Reading a nanobody interface on translation initiation factor IF-2

The starting design is a nanobody whose three CDR loops lie across a group of strands and loops on translation initiation factor IF-2, from a marine sediment metagenome. Every structure and every change in binding described here comes from a model's prediction of the complex, not from measurement.

Target sequence: MGIRHYNIIYNLVDDVDKALKGMLEPSYVEVIDGRAEVRAIFSAGRKEKAAGVHVTEGKATRGVSTRLRRGEQVVVESVVSSLRRFKDNVKEVSAGYECGVVIEDFNEFQVGDILEFFRREKAS

Starting nanobody: QVKLQQSGGGLVQPGGSLRLSCAASESFGFFTLRGWYRQAPGNQRELVATIYFSGNTDYADSVKGRFTISRDNAKNTVYLQMNNLEPGDTAVYYCNLKRFVNFWDENDYWGQGTQVTVSS

Computed backbone of the complex, before any changes:
């Protein structure tokens, strides 16, 4: 492991400035990758449920953050843990297609729920 | 107990056209997949065309631009319009329906098969 020697006074001032900017402004913004509507609820295990969804905008992606909306309320924010199209375990599904979605530690889907798929990116 | 009844097919000269039909015994909703497969003698059955519940379609590279899958939901029927047929399209054509049972499993249903022969 290499150890970097800073000019202590200059680097300390720079580090404090970065910390203050992070406290005053968000360093990240949400980017919405897609949306899907829950059209059915399927079994995914003994007590696990999957949402059968139709992707309406953009794409659904395995491993990204997801927000479930029921009307105007956010019911849960979590992560897409599994994404399938029939036999195929897939990384992503584009708008216009159907797929099964499992959300980490959440099973209480209702038909009509909207899933938003999003990432957080640095605002710079 | 879903039943798929195929019709169409036959013998045609190169460059000719045929239309295959596949009627399902029951109406189908979301999370179904309808498709056409073909199998030539000595070969594995291969996917030819797929239509999703949304109406989106996919095709094997060998048939793109020549074949069109379509459907009539009122008749529970899918079609395969085959234009500009080549001797390499000679095969038994099977329609297929897949339907989710749960997240891990689906049922497959198959039509009886229809011979298409393109004479050289």
């Amino acid at each position: 492991m290499g150890i970097r020697h800073y000019n202590i006074i200059y680097n300390l001032v720079d580090d404090v400035d970065k910390a203050l900017k992070g406290m005053l402004e968000p360093s990240y913004v949400e980017v919405i990758d897609g949306r899907a509507e829950v059209r059915a609820i399927f079994s995914a295990g003994r007590k696990e449920k999957a949402a059968g969804v139709h992707v309406t905008e953009g794409k659904a992606t395995r491993g990204v953050s997801t927000r479930l909306r029921r009307g105007e309320q956010v019911v849960v924010e979590s992560v897409v843990s599994s994404l399938r199209r029939f036999k195929d375990n897939v990384k992503e599904v584009s708008a216009g297609y159907e797929c099964g979605v499992v959300i980490e530690d959440f099973n209480e889907f209702q038909v009509g729920d909207i899933l938003e798929f999003f990432r957080r990116e640095k605002a710079s | 107990q879903v039943k798929l009844q195929q019709s169409g097919g036959g013998l045609v000269q190169p460059g000719g056209s045929l239309r295959l039909s596949c009627a399902a015994s029951e109406s189908f909703g979301f999370f179904t997949l309808r498709g056409w497969y073909r199998q030539a003698p000595g070969n594995q059955r291969e996917l030819v065309a797929t239509i999703y519940f949304s109406g989106n379609t996919d095709y094997a590279d060998s048939v793109k631009g020549r074949f069109t899958i379509s459907r009539d939901n009122a008749k529970n029927t899918v079609y395969l319009q085959m234009n500009n047929l080549e001797p390499g399209d000679t095969a038994v054509y099977y329609c297929n329906l897949k339907r989710f049972v749960n997240f891990w499993d689906e049922n497959d249903y198959w039509g009886q098969g229809t011979q298409v022969t393109v004479s050289s």

Numbering runs sequentially along each chain, without an antibody scheme. In the binder's CDR1, F30 touches target R39, and F31 covers a strand surface including A40, F42, G52 and V53. CDR2 meets target R85 and G96 to E98. CDR3 stretches from target F42, S43 and A44 to the loop bearing F86 and K87. Each round alters the best design so far, the incumbent, and is compared with it.

The first round makes the replacements L33V and N102S, and ranks lower. Binder position 33 still touches target F86, and position 102 still touches target S43, so the contacts do not explain the drop.

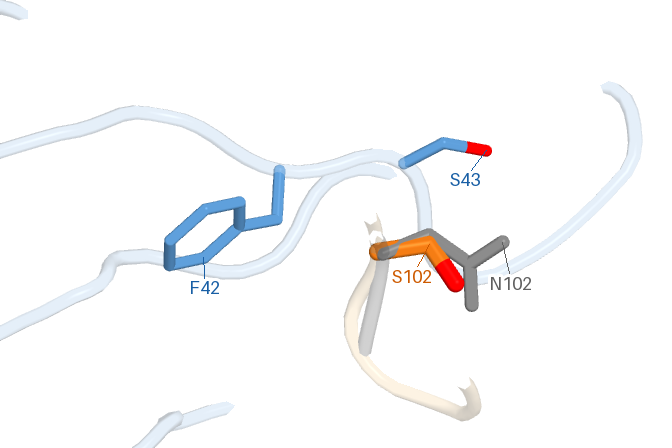
N102S beside target F42 and S43, with the old side chain gray, the new one orange and the target's residues blue. These views use one predicted model apiece and draw its polar contacts as dashes; the text goes by what most predictions agree on, which may be fewer bonds.

L33F with F103T comes out far behind in the prediction. Binder F103 normally rests among target A44, A50, S82, R84, G100 and V102, while its backbone hydrogen-bonds to S43 and R84. Threonine is probably too small for this largely nonpolar pocket, but the variant cannot be placed reliably.

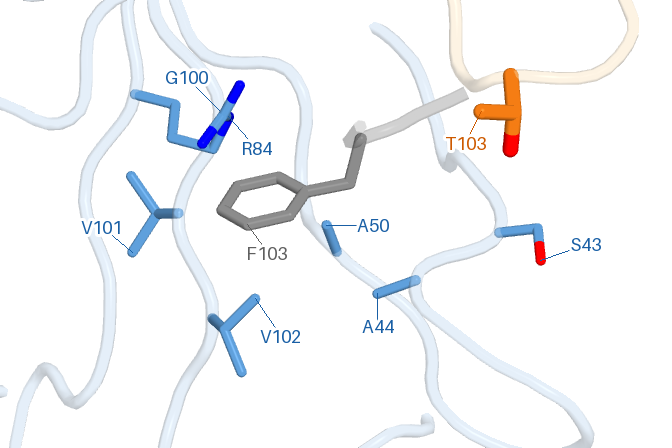
F103T laid onto the earlier pose, among target A44, A50, R84 and V102.

Next, N56H and R99L together rank lower. In CDR2, histidine exchanges the asparagine's hydrogen bond to the target G96 backbone for one to Y97. Binder position 99 only grazes target F86 either way, which suggests that the bulkier ring at 56 is the cost.

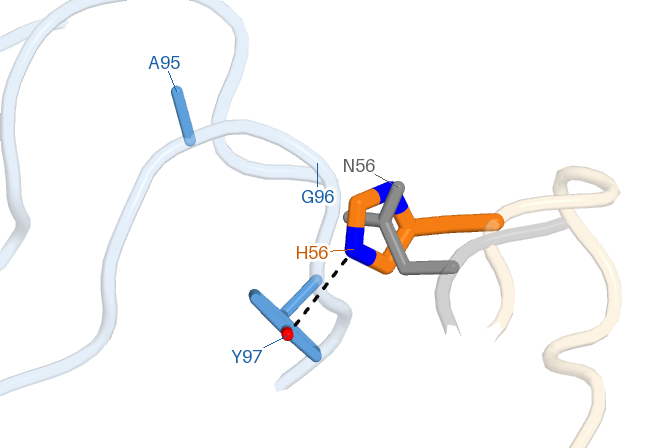
N56H beside target A95, G96 and Y97.

F31G with N56A comes out about level, and the starting design stays. Glycine gives up the ring on the target's strands, but binder F30 picks up target A40, F42 and G52, apparently compensating. Binder A56 loses the bond to target G96 and keeps contact with Y97.

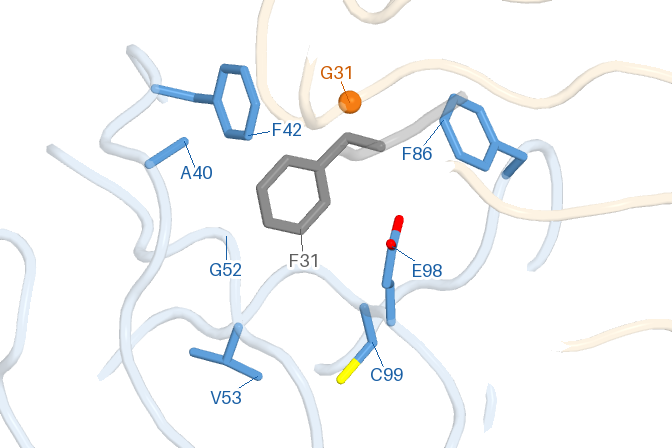
F31G near target A40, F42, G52 and V53.

Pairing F31G with F103P ranks far lower, and gives no trustworthy pose. Proline lacks both an aromatic ring and a backbone NH, so it plausibly spoils the fit in the pocket and the pairing with target S43.

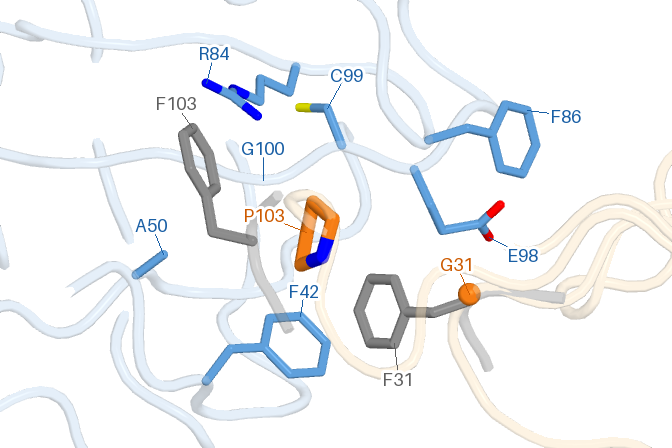
F103P and F31G with target F42, A50, R84 and E98.

S54A with N56A ranks higher. Both CDR2 side chains give up hydrogen bonds to the target G96 backbone. Binder A54 now touches target H54 and bonds through its backbone to E98, while binder A56 lies against target G96 and Y97. Small methyl groups may let the loop settle better on this surface. Both replacements enter the incumbent.

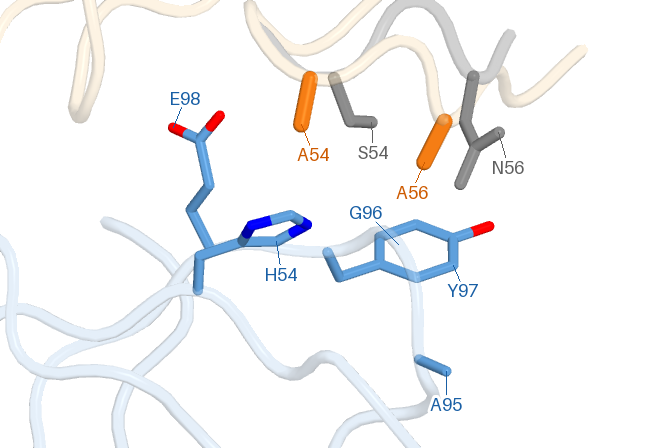
S54A and N56A beside target H54, G96, Y97 and E98.

F31G with Y52L falls far behind the new incumbent. Binder F30 again covers for the missing ring, so suspicion falls on position 52. The tyrosine hydrogen-bonds to target R85 and touches F86, Y97 and E98, whereas leucine, with no hydroxyl, keeps only Y97.

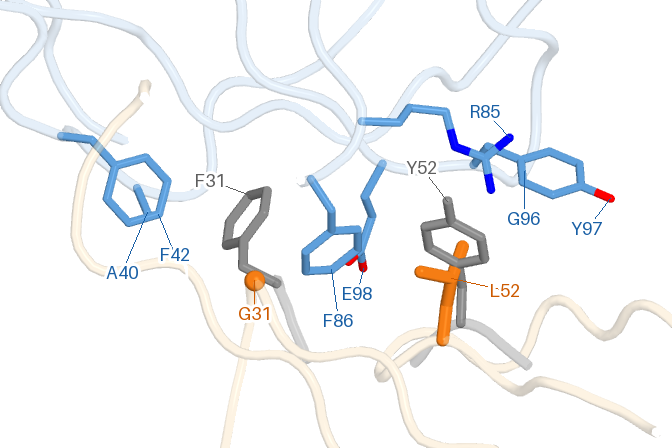
F31G and Y52L with target F42, R85, F86 and Y97.

In CDR3, K98F with E106S ranks lower. Binder F98 reaches target F86 and K87, and binder D108 gains a salt bridge to K87. The short serine, however, loses the glutamate's hydrogen bond to the target K87 backbone and most of its packing, which may outweigh those gains.

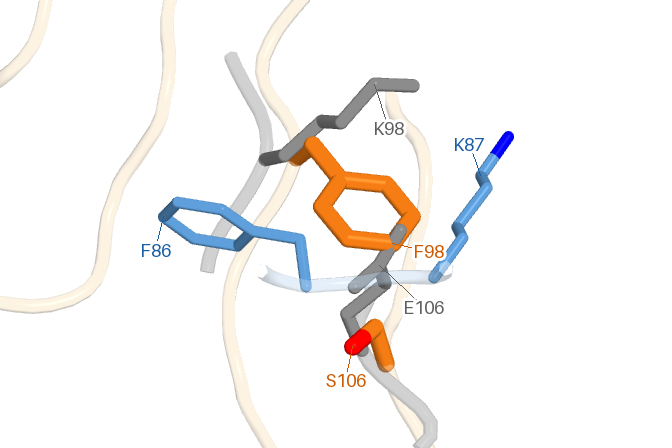
K98F and E106S beside target F86 and K87.

The round with F31N and A56H ranks far lower. Binder N31 keeps only target F42, though binder F30 fills in again, and H56 bonds to target Y97. A polar amide beside a nonpolar patch and renewed bulk at 56 could both contribute.

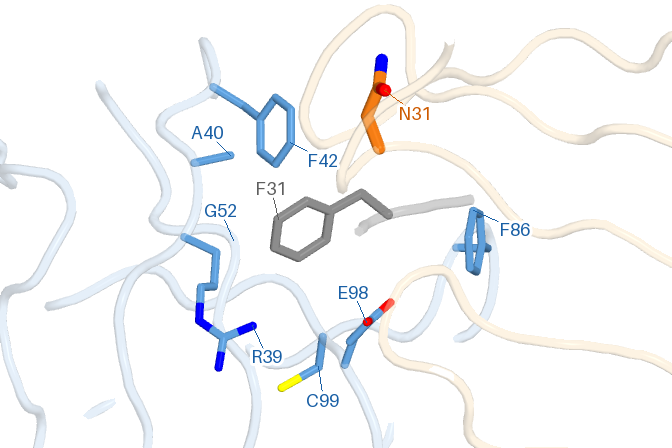
F31N near target A40, F42, G52 and E98.

F31G with F100A comes out ahead in the prediction. Binder F30 takes over target A40, G52 and V53, while binder A100 keeps target F42 and releases F86. One ring seems sufficient on these strands, and removing its neighbours may ease crowding, though neither replacement is tested alone. Both are carried forward.

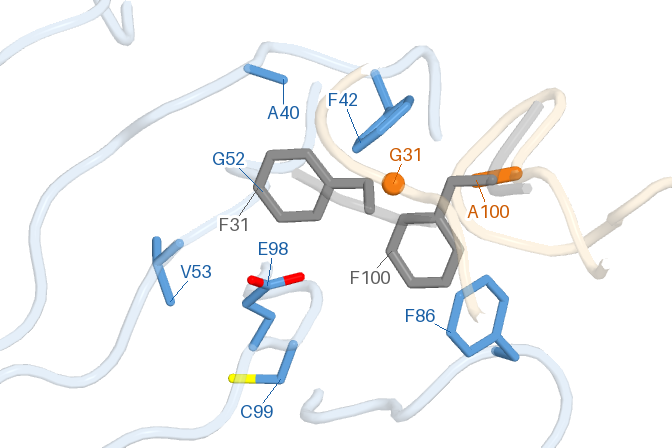
F31G and F100A with target A40, F42, V53 and F86.

With D58E and F103N, the design ranks far lower. Binder N103 preserves the backbone bonds but loses packing against target S82, R84 and G100 to V102, suggesting that the pocket needs a large nonpolar occupant. Binder E58 trades a hydrogen bond to target Y97 for a salt bridge to R85, and may share the blame.

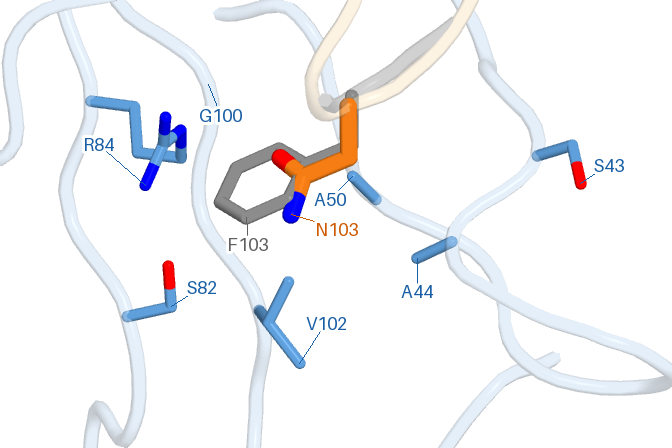
F103N among target S43, A50, S82, R84 and V102.

N102T with E106D leaves the ranking essentially unchanged, so the incumbent stays. Threonine still meets target S43, and aspartate still meets target F86 and K87, as fits two replacements that preserve polarity and charge.

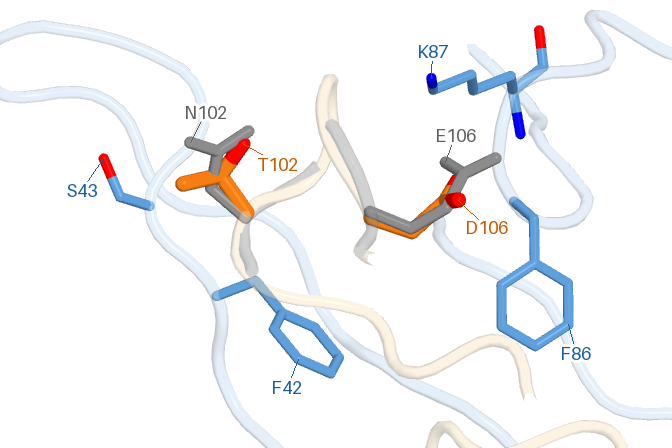
E106D and N102T beside target S43, F86 and K87.

F30L with Y52M comes out far behind. Binder F30 has been covering target R39, A40, G52, V53 and E98. Leucine touches only F42, and binder G31 has no side chain to compensate. Methionine meanwhile loses the tyrosine's bond to target R85 and its contact with Y97. Either loss could be responsible.

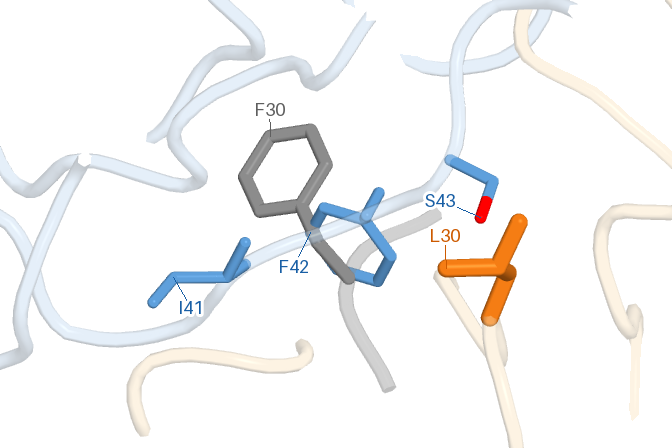
F30L near target I41, F42 and S43, with the old binder laid onto the new pose.

Combining N102K with F103P ranks far lower, and the model finds no dependable placement. Proline again removes the ring and backbone NH at binder position 103, the likelier cause. What lysine does to the contact with target S43 cannot be read.

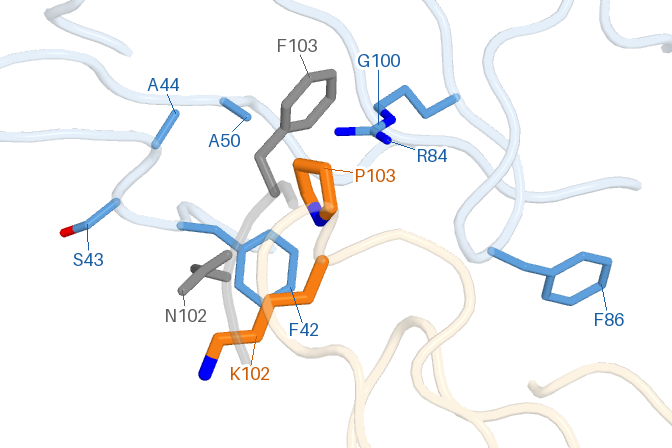
F103P and N102K with target S43, A44, A50 and R84.

L33A with W104Y ranks higher and becomes the incumbent. Alanine still touches target F86. Tyrosine lies against target A44 and R84 as tryptophan does, although the hydrogen bond to the A44 backbone goes. Binder F30 gains target F42, hinting at a closer fit, but the contacts offer no firm explanation.

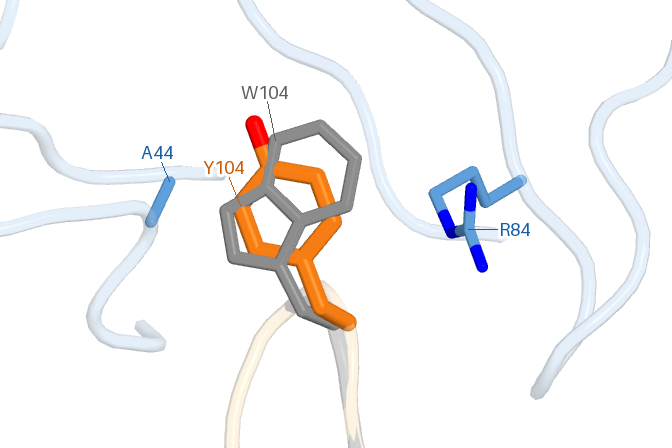
W104Y beside target A44 and R84.

A56G with D58E puts the design far behind. Glycine nearly loses touch with target Y97. Glutamate keeps the salt bridge that binder D58 now makes to target R85, but neither bonds to Y97 nor rests against it. The weakened hold on that tyrosine is a likely cause.

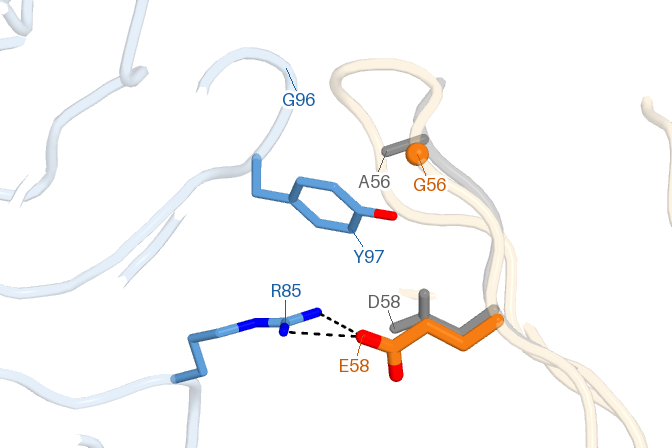
D58E and A56G beside target R85, G96 and Y97.

Y52D with A54H ranks lower. The new histidine hydrogen-bonds to target R39, H54 and E98. Aspartate, however, loses the tyrosine's contacts and puts a negative charge near target E98, while binder D58 loses its salt bridge to target R85. Repulsion and lost packing probably outweigh the added bonds.

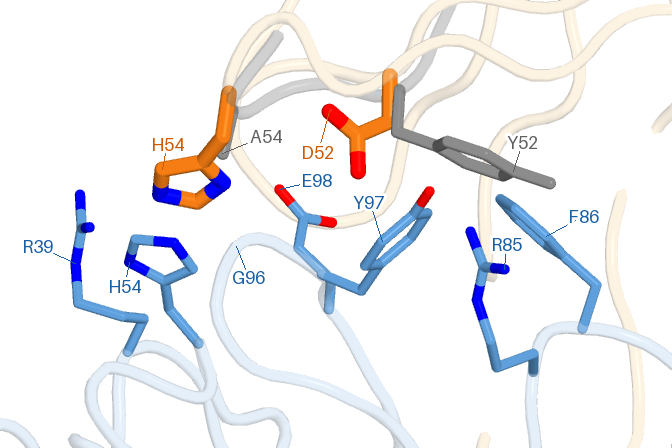
A54H and Y52D with target R39, H54, R85 and E98.

The best design overall carries F31G, L33A, S54A, N56A, F100A and W104Y. It ranks far higher than the start, and its interface is predicted with confidence.

Final nanobody: QVKLQQSGGGLVQPGGSLRLSCAASESFGFGTARGWYRQAPGNQRELVATIYFAGATDYADSVKGRFTISRDNAKNTVYLQMNNLEPGDTAVYYCNLKRAVNFYDENDYWGQGTQVTVSS

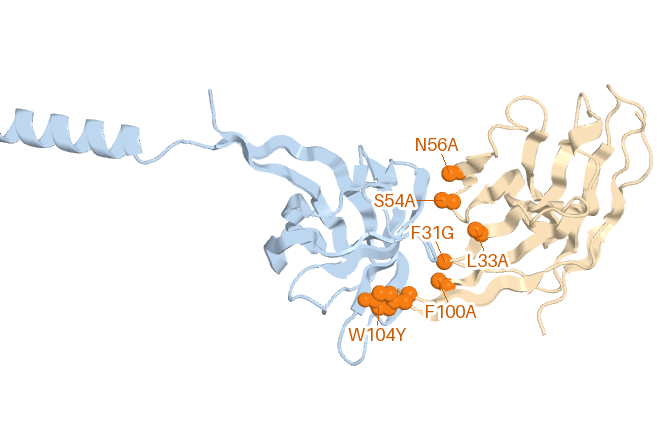
The final complex, with the target pale blue, the binder pale orange and the side chains that differ from the start as orange spheres.

Against this target, the predictions favor a binder built on aromatic anchors. F103 fills the pocket around target A50 and V102 while pairing its backbone with S43. Binder F30 covers the strands around target A40 and V53, and binder Y52 bonds to target R85 beside Y97. Acidic side chains support these anchors, with D58 meeting target R85 and Y97, and glutamate or aspartate at 106 meeting target F86 and K87.

Around the anchors, the predictions favor small binder residues: glycine at 31, provided F30 is present, and alanine at 33, 54, 56 and 100. Tyrosine suits 104, and asparagine or threonine suits 102. They disfavor polar residues or proline at 103, loss of the ring at 30 or 52, negative charge beside target E98, histidine or glycine at 56, and glutamate at 58. Because the replacements come in pairs, each preference at a single position remains an inference.